Engineer: A glutamine on a helix of our target, cytochrome c', lies among leucine, arginine and phenylalanine side chains from a 94-residue minibinder.

The target sequence is: AEPEDAIHYRQSALSVMGWQMGPMGAMAQGDIEYDADEFATRANNLAAVAHLPWEGFTEGTLQGDDHGVETDALADIGDDWEGFEERQETFKQEAATLAQMVDDGEEFSALRRQVGAVGKSCKGCHDDFRAE

The starting binder is: SAEEEMLDNGLKVVGLISKGASPEEIKAQSEKFAEAAKGVSYEEVLEDGWRFASLRVLFQHEHLSDEEQEAKARELFDQFVAAYLAVDDEAKNN

Here is the predicted structure of the unmutated complex.
Amino acid sequence: AEPEDAIHYRQSALSVMGWQMGPMGAMAQGDIEYDADEFATRANNLAAVAHLPWEGFTEGTLQGDDHGVETDALADIGDDWEGFEERQETFKQEAATLAQMVDDGEEFSALRRQVGAVGKSCKGCHDDFRAE
Amino acid sequence: SAEEEMLDNGLKVVGLISKGASPEEIKAQSEKFAEAAKGVSYEEVLEDGWRFASLRVLFQHEHLSDEEQEAKARELFDQFVAAYLAVDDEAKNN
């Protein structure tokens, strides 16, 4: 595939993930009221799609464009592919853990801590969710 | 639960600070947090405060480096602690 197609693919996958992550982050920060059914849906959807974006991060796609979707975080990826792969694995594990905690009926205090862990594990992913 | 109520009130303090709310609003919310945190050790309040600040900065400043995020989280955390001590200062400093 052309590099531009791979970039569009990963941006789309990350947008879907952002749709799941946004409400959980807002609940975790107290910006909206916790809703256990909504949280469970978001967490399980996130875990189900957590593996999708990474095949769109290929060597020819890490150019530092000025439009913000491929920012300093993406340049860092090219400098340390092994570290990026480790962050991918950590993110997938943290998202799966969050979904498992929801399925186990854990209290929101524990869930909000895990949302923080998920967010931290993939800071670079958030660059593609932001409006420029 | 009582723990969830405490966490919600603490996150609201950090939220108000981060958006530049008035000192009166911050104080009032800090009083609610302090009341909900009765019986919680000071060390645990500090741990929770750090988590509140870190979580807020993570979502508000996600493009910053880890070092830059930590600096912003420290600033927000210090303001949280100052607000907490101002409303419980008489009880906790004596």

Analyst: Every structure and outcome here is computed, and no binding has been measured. That glutamine is the target's Gln29. Each variant is compared with its parent, the best design up to that point.

Engineer: Take Glu4→Arg in the binder's first helix. The glutamate hydrogen-bonds to the backbone of target Phe108 and sits near another negative charge, target Glu107.

Analyst: Affinity is expected to stay about the same. Arg4 rests against target Tyr34 and bonds to its backbone. Binder Leu55 gains contact with target Arg112, while binder Glu3 loses its salt bridge to target Arg113, so gains and losses may cancel.

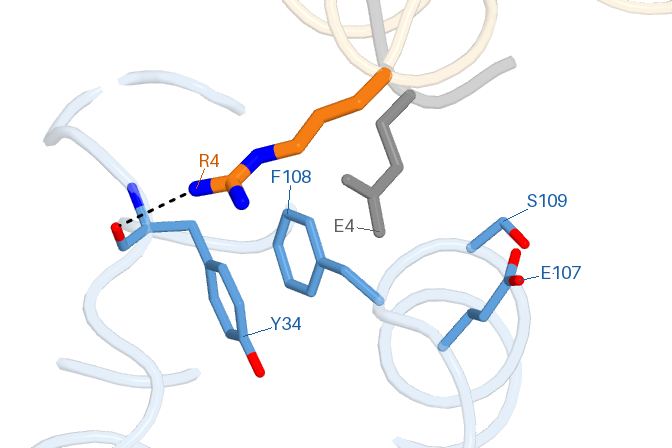
Glu4→Arg is shown with the old side chain gray, the new one orange, and target Tyr34, Glu107, Phe108 and Ser109 blue. Throughout, dashed lines are the polar contacts of just the one model drawn; the description keeps to bonds found in a majority of the models.

Engineer: What about Gln29→Trp + Glu62→Pro + His63→Asp? This Gln29 is the binder's own, in helix 2, with no lasting target contact. In a loop, Glu62 hydrogen-bonds to target His126 and pairs with Arg130, while His63 only grazes that patch.

Analyst: No real change in affinity is predicted. Trp29 finds no steady partner, Pro62 lies against His126 and Arg130, and Asp63 takes over the salt bridge. Moving the acid along by one residue seems to preserve the pairing.

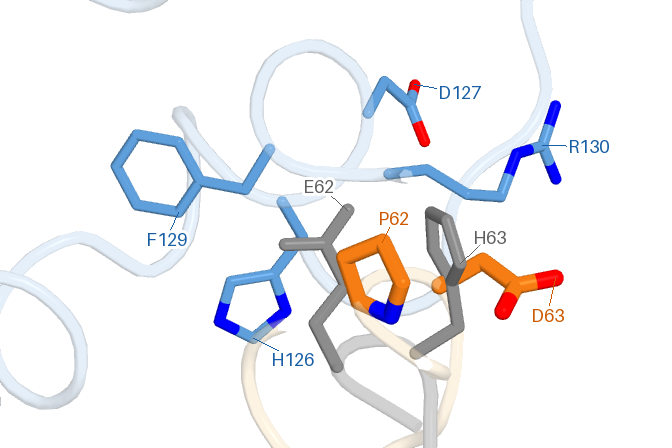
Glu62→Pro + His63→Asp appear beside target His126, Asp127, Phe129 and Arg130.

Engineer: In helix 3, consider Leu55→Tyr + Arg56→Lys + Leu58→Arg. Leu55 touches target Ala28 and Gln29, Arg56 meets Gln29 and pairs with Asp31, and Leu58 covers Gly119 and Lys120.

Analyst: Together they are expected to reduce affinity sharply. The binder cannot be placed reliably, so there are no new contacts to read. An arginine facing target Lys120 might be repelled, but no single replacement can be blamed.

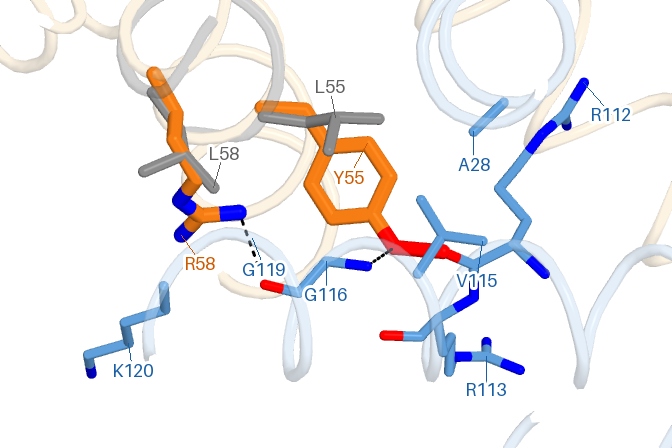
Leu55→Tyr + Leu58→Arg are drawn with target residues including Ala28, Gly116, Gly119 and Lys120.

Engineer: And Leu55→Lys + Leu58→Phe + Glu62→Leu? That alters the same leucines, plus the acid paired with target Arg130.

Analyst: A large loss of affinity is predicted, with no dependable bound arrangement. The set puts charge at a nonpolar contact, enlarges another and removes a salt bridge, and any of these could contribute.

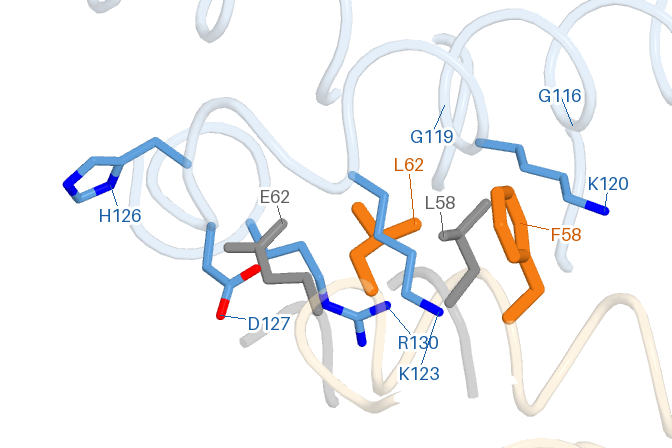
Leu58→Phe + Glu62→Leu are shown near target Gly119, Lys120, His126 and Arg130.

Engineer: What does Leu55→Ser do alone, where the leucine meets target Ala28 and Gln29?

Analyst: It is expected to reduce affinity, and the docking becomes uncertain. Serine is short and polar, so it probably cannot cover the surface that leucine buries.

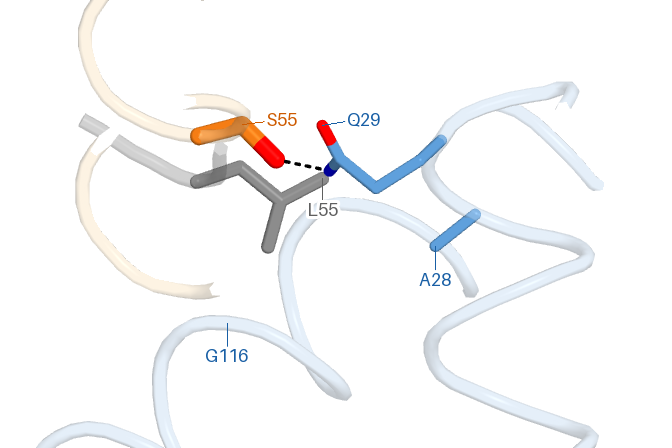
Leu55→Ser appears with target Ala28, Gln29 and Gly116.

Engineer: Consider Arg51→Phe + Glu62→Pro + His63→Ser. Arg51, in helix 3, sits near the similarly charged target Arg113, and the loop pair faces target His126 and Arg130.

Analyst: Predicted affinity falls steeply, and no trustworthy placement emerges. Neither loop position now offers Arg130 an acid, which may matter, though that effect cannot be separated from the phenylalanine's.

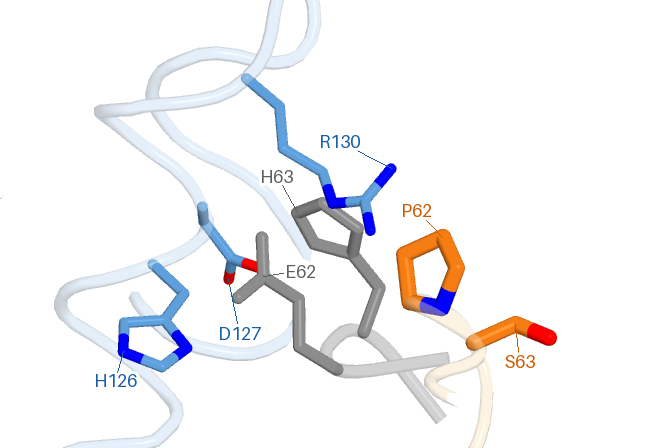
Glu62→Pro + His63→Ser are laid onto the parent's pose beside target His126, Asp127 and Arg130.

Engineer: How about Phe59→Asn? This helix 3 ring contacts target Met21, Gly25, Gln29 and Val115.

Analyst: That is expected to reduce affinity greatly, leaving the binding geometry unresolved. Glycine has no side chain, so Gly25 plausibly leaves a hollow beside the methionine and valine. A ring can fill such a space, whereas a small polar amide would do so poorly.

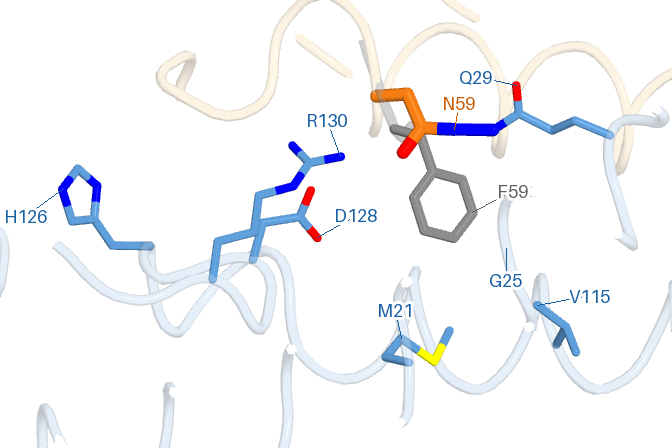
Phe59→Asn is drawn with target residues including Met21, Gly25, Gln29 and Val115.

Engineer: Next door is Leu58→Pro, at the contact with target Gly119 and Lys120.

Analyst: Much weaker binding is predicted, without a reliable complex. Proline lacks the backbone hydrogen that a helix needs for its internal bonds, so it may distort helix 3 as well as remove the leucine's packing.

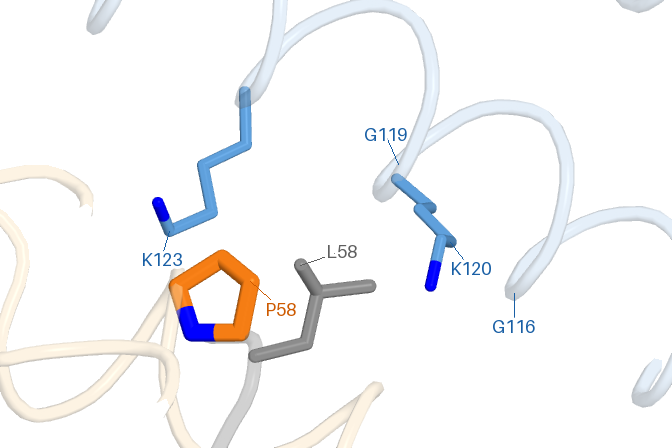
Leu58→Pro is shown with target Gly116, Gly119, Lys120 and Lys123.

Engineer: What of His63→Trp? The histidine only brushes target His126, Asp127 and Arg130.

Analyst: Expected affinity hardly moves. Trp63 makes no persistent contact, and binder Gln69 loses its hydrogen bond to target Lys123. Extra bulk here apparently has nothing to settle against, and the starting design remains the parent.

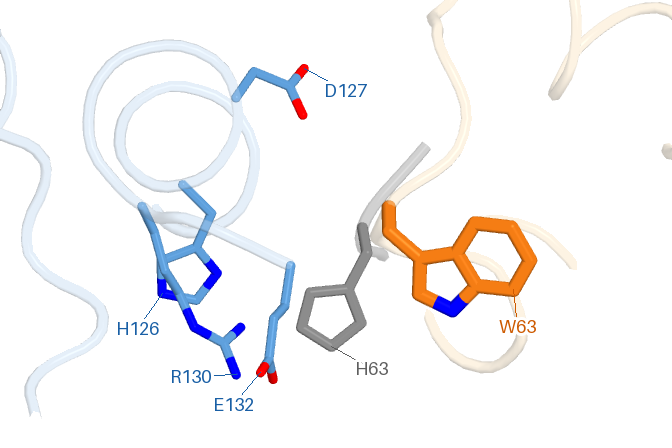
His63→Trp appears beside target His126, Asp127, Arg130 and Glu132.

Engineer: Back in helix 1, take Leu11→Ala. The leucine lies against target Gln29 and Arg112.

Analyst: This is expected to enhance affinity greatly, and the variant becomes the parent. Ala11 keeps the Gln29 contact and no longer reaches Arg112. Those contacts alone don't explain the gain. Perhaps leucine crowds this spot, and the smaller, helix-friendly alanine lets its neighbors sit better.

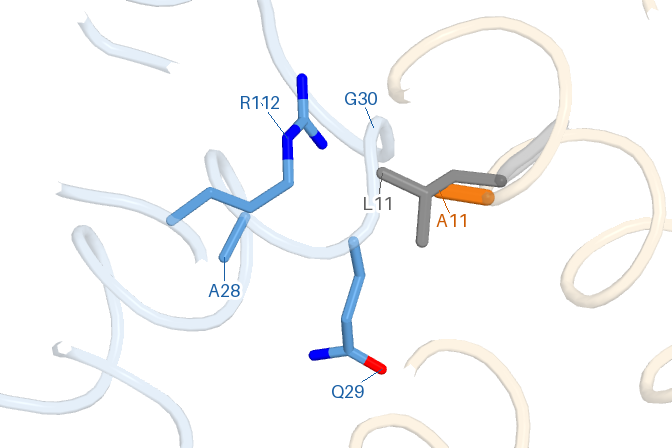
Leu11→Ala is drawn with target Ala28, Gln29, Gly30 and Arg112.

Engineer: With Ala11 carried forward, what does Glu4→Asp do? In this parent Glu4 touches target Phe108 and Ser109, bonding to the former's backbone.

Analyst: It leaves predicted affinity essentially unchanged. Asp4 bonds to the backbone of Ser109 instead and remains close to target Glu107, which looks like an even trade.

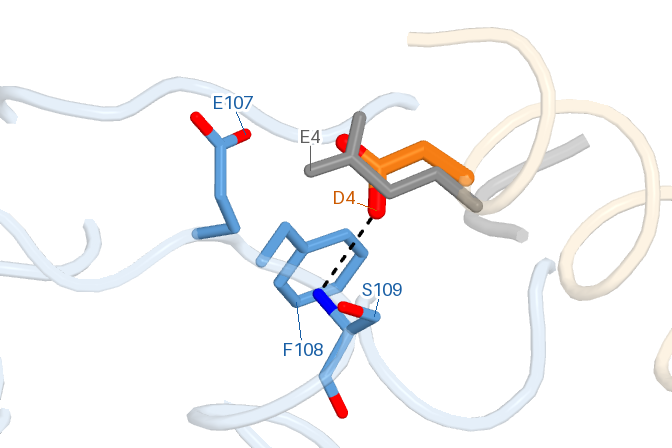
Glu4→Asp is shown near target Glu107, Phe108 and Ser109.

Engineer: And Leu55→Tyr by itself, at the contact with target Ala28 and Gln29?

Analyst: A steep drop in affinity is expected. Tyr55 leaves both residues and rests on target Gly116. The ring probably does not fit the leucine's space. Taken with the serine variant, this suggests a need for a medium-sized nonpolar side chain.

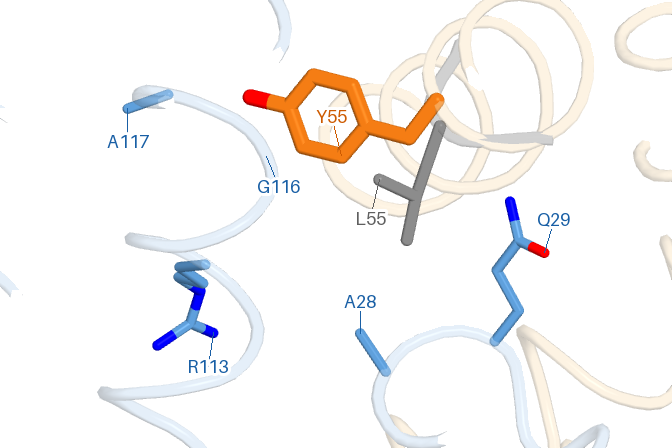
Leu55→Tyr appears with target Ala28, Gln29, Arg113, Gly116 and Ala117.

Engineer: Binder Asp48, in helix 3, forms a salt bridge with target Arg113. What follows from Asp48→Val?

Analyst: Computed affinity stays level, so the parent stands. Val48 has no stable contact, and binder Glu3 lets go of target Ser109 and Arg113. New contacts may compensate: binder Lys19 pairs with target Asp31, binder Phe52 meets target Arg112, and binder Glu4 bonds to the Ser109 backbone.

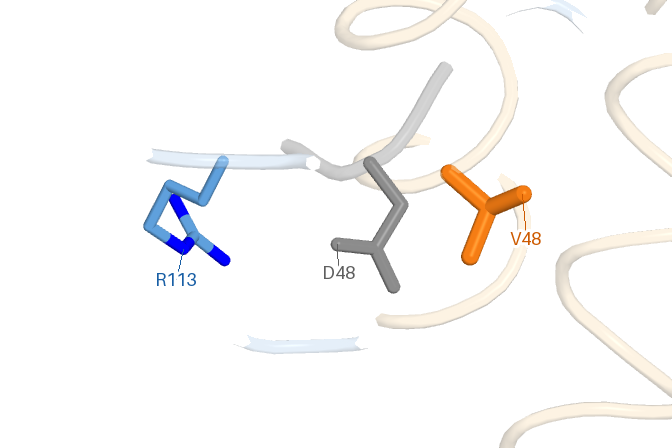
Asp48→Val is drawn beside target Arg113.

Engineer: Consider Glu3→Tyr + Glu4→Tyr + Lys12→Thr in helix 1. Glu3 touches target Ser109 and pairs with Arg113, Glu4 lies on Phe108 and Ser109, and Lys12 skims Gln29 and Gly30.

Analyst: The combination is expected to reduce affinity substantially. Tyr3 keeps Ser109, Tyr4 meets target Tyr34 and Phe108, and Thr12 hardly reaches Gly30. Arg113 loses its bridges from binder positions 3 and 48, while binder Leu7 and Ala11 part from target Arg112 and Gln29, respectively. Helix 1 may be seated less well, though the individual replacements aren't isolated.

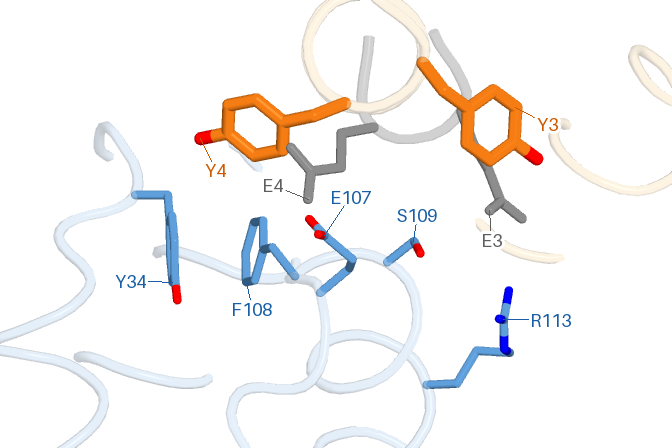
Glu3→Tyr + Glu4→Tyr are shown with target Tyr34, Glu107, Phe108, Ser109 and Arg113.

Engineer: How does Leu7→Tyr + Leu55→Glu + Glu62→Thr fare? Leu7 rests on target Ser109 and Arg112, Leu55 on Ala28 and Gln29, and Glu62 touches His126 and pairs with Arg130.

Analyst: Far lower affinity is predicted, and the binder's position is too uncertain to interpret. Losing Leu55 fits the earlier pattern, but bulk at position 7 or the missing loop acid could also be responsible.

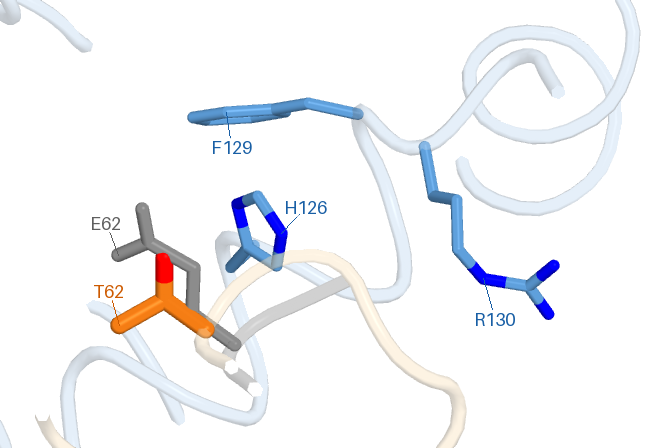
Glu62→Thr appears beside target His126, Phe129 and Arg130.

Engineer: What about Arg56→His? In this parent the arginine hydrogen-bonds to both the backbone and side chain of target Gln29, and forms a salt bridge with Asp31.

Analyst: It is expected to reduce affinity severely. His56 scarcely reaches Gln29, and the binder shifts. Its Glu3 leaves target Ser109 and Arg113, while its Glu4, Phe52 and Leu58 pick up target Tyr34, Arg112 and Gly116, respectively. Histidine, shorter and mostly neutral, probably cannot reproduce arginine's polar network.

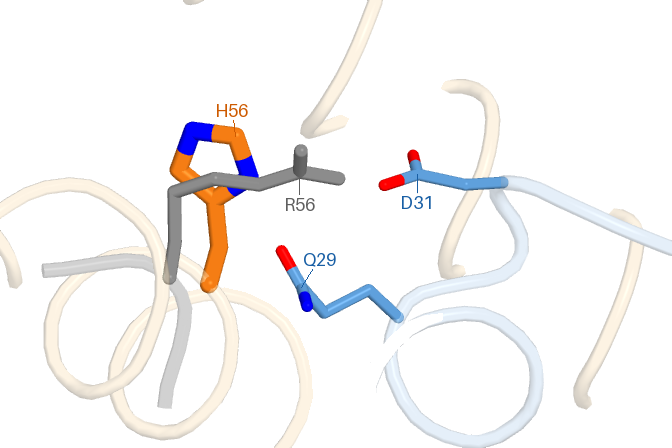
Arg56→His is drawn with target Gln29 and Asp31.

Engineer: Take Arg51→Phe + Glu62→Pro + His63→Glu. Arg51 is still near target Arg113, Glu62 engages His126 and Arg130, and His63 lightly touches His126 and Asp127.

Analyst: This set is expected to enhance affinity, and all three replacements are kept. Phe51 lies against target Arg112 and Arg113, Pro62 retains His126, and Glu63 pairs with Arg130. Plausibly, a ring relieves charge repulsion while the loop preserves its salt bridge. The similar Ser63 variant fares much worse, but it also has Leu11, so the comparison cannot single out Glu63.

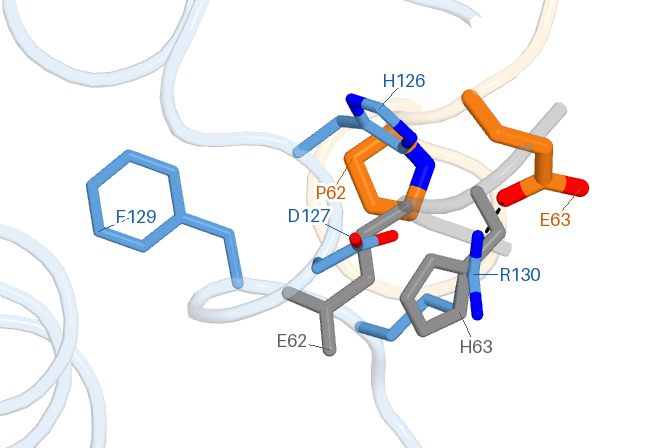
Glu62→Pro + His63→Glu are shown with target His126, Asp127, Phe129 and Arg130.

Engineer: Which design is best overall?

Analyst: The one carrying Leu11→Ala + Arg51→Phe + Glu62→Pro + His63→Glu. Its interface is modelled with confidence, and its expected affinity is far above the starting binder's.

Its sequence is: SAEEEMLDNGAKVVGLISKGASPEEIKAQSEKFAEAAKGVSYEEVLEDGWFFASLRVLFQHPELSDEEQEAKARELFDQFVAAYLAVDDEAKNN

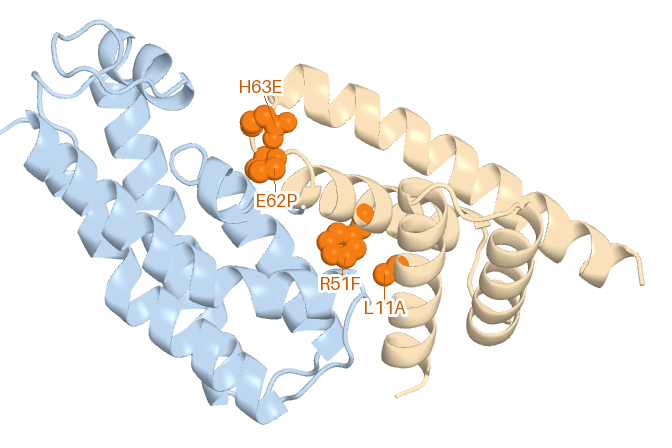
The whole final complex shows the target in pale blue and the binder in pale orange, with side chains that differ from the start as orange spheres.

Engineer: So what does this target want from a binder?

Analyst: The predictions favor a nonpolar face on helix 3, with Leu55 against target Ala28 and Gln29, Leu58 over Gly119 and Lys120, and Phe59 among Met21, Gly25 and Val115. Beside them, binder Arg56 supplies the reach and charge for target Gln29 and Asp31, and binder position 11 does better with alanine than leucine.

Around that core, the favored design meets positive target residues with acids: binder Asp8 with Arg112, Asp48 with Arg113, Asp66 with Lys123 and Glu63 with Arg130. Binder Phe51, Pro62 and Glu63 are supported only as a group, and positions 4 and 48 tolerate some change. The predictions disfavor a small polar or large aromatic residue at 55, proline at 58, asparagine at 59 and histidine at 56. More tentatively, they argue against leaving the loop without an acid for target Arg130.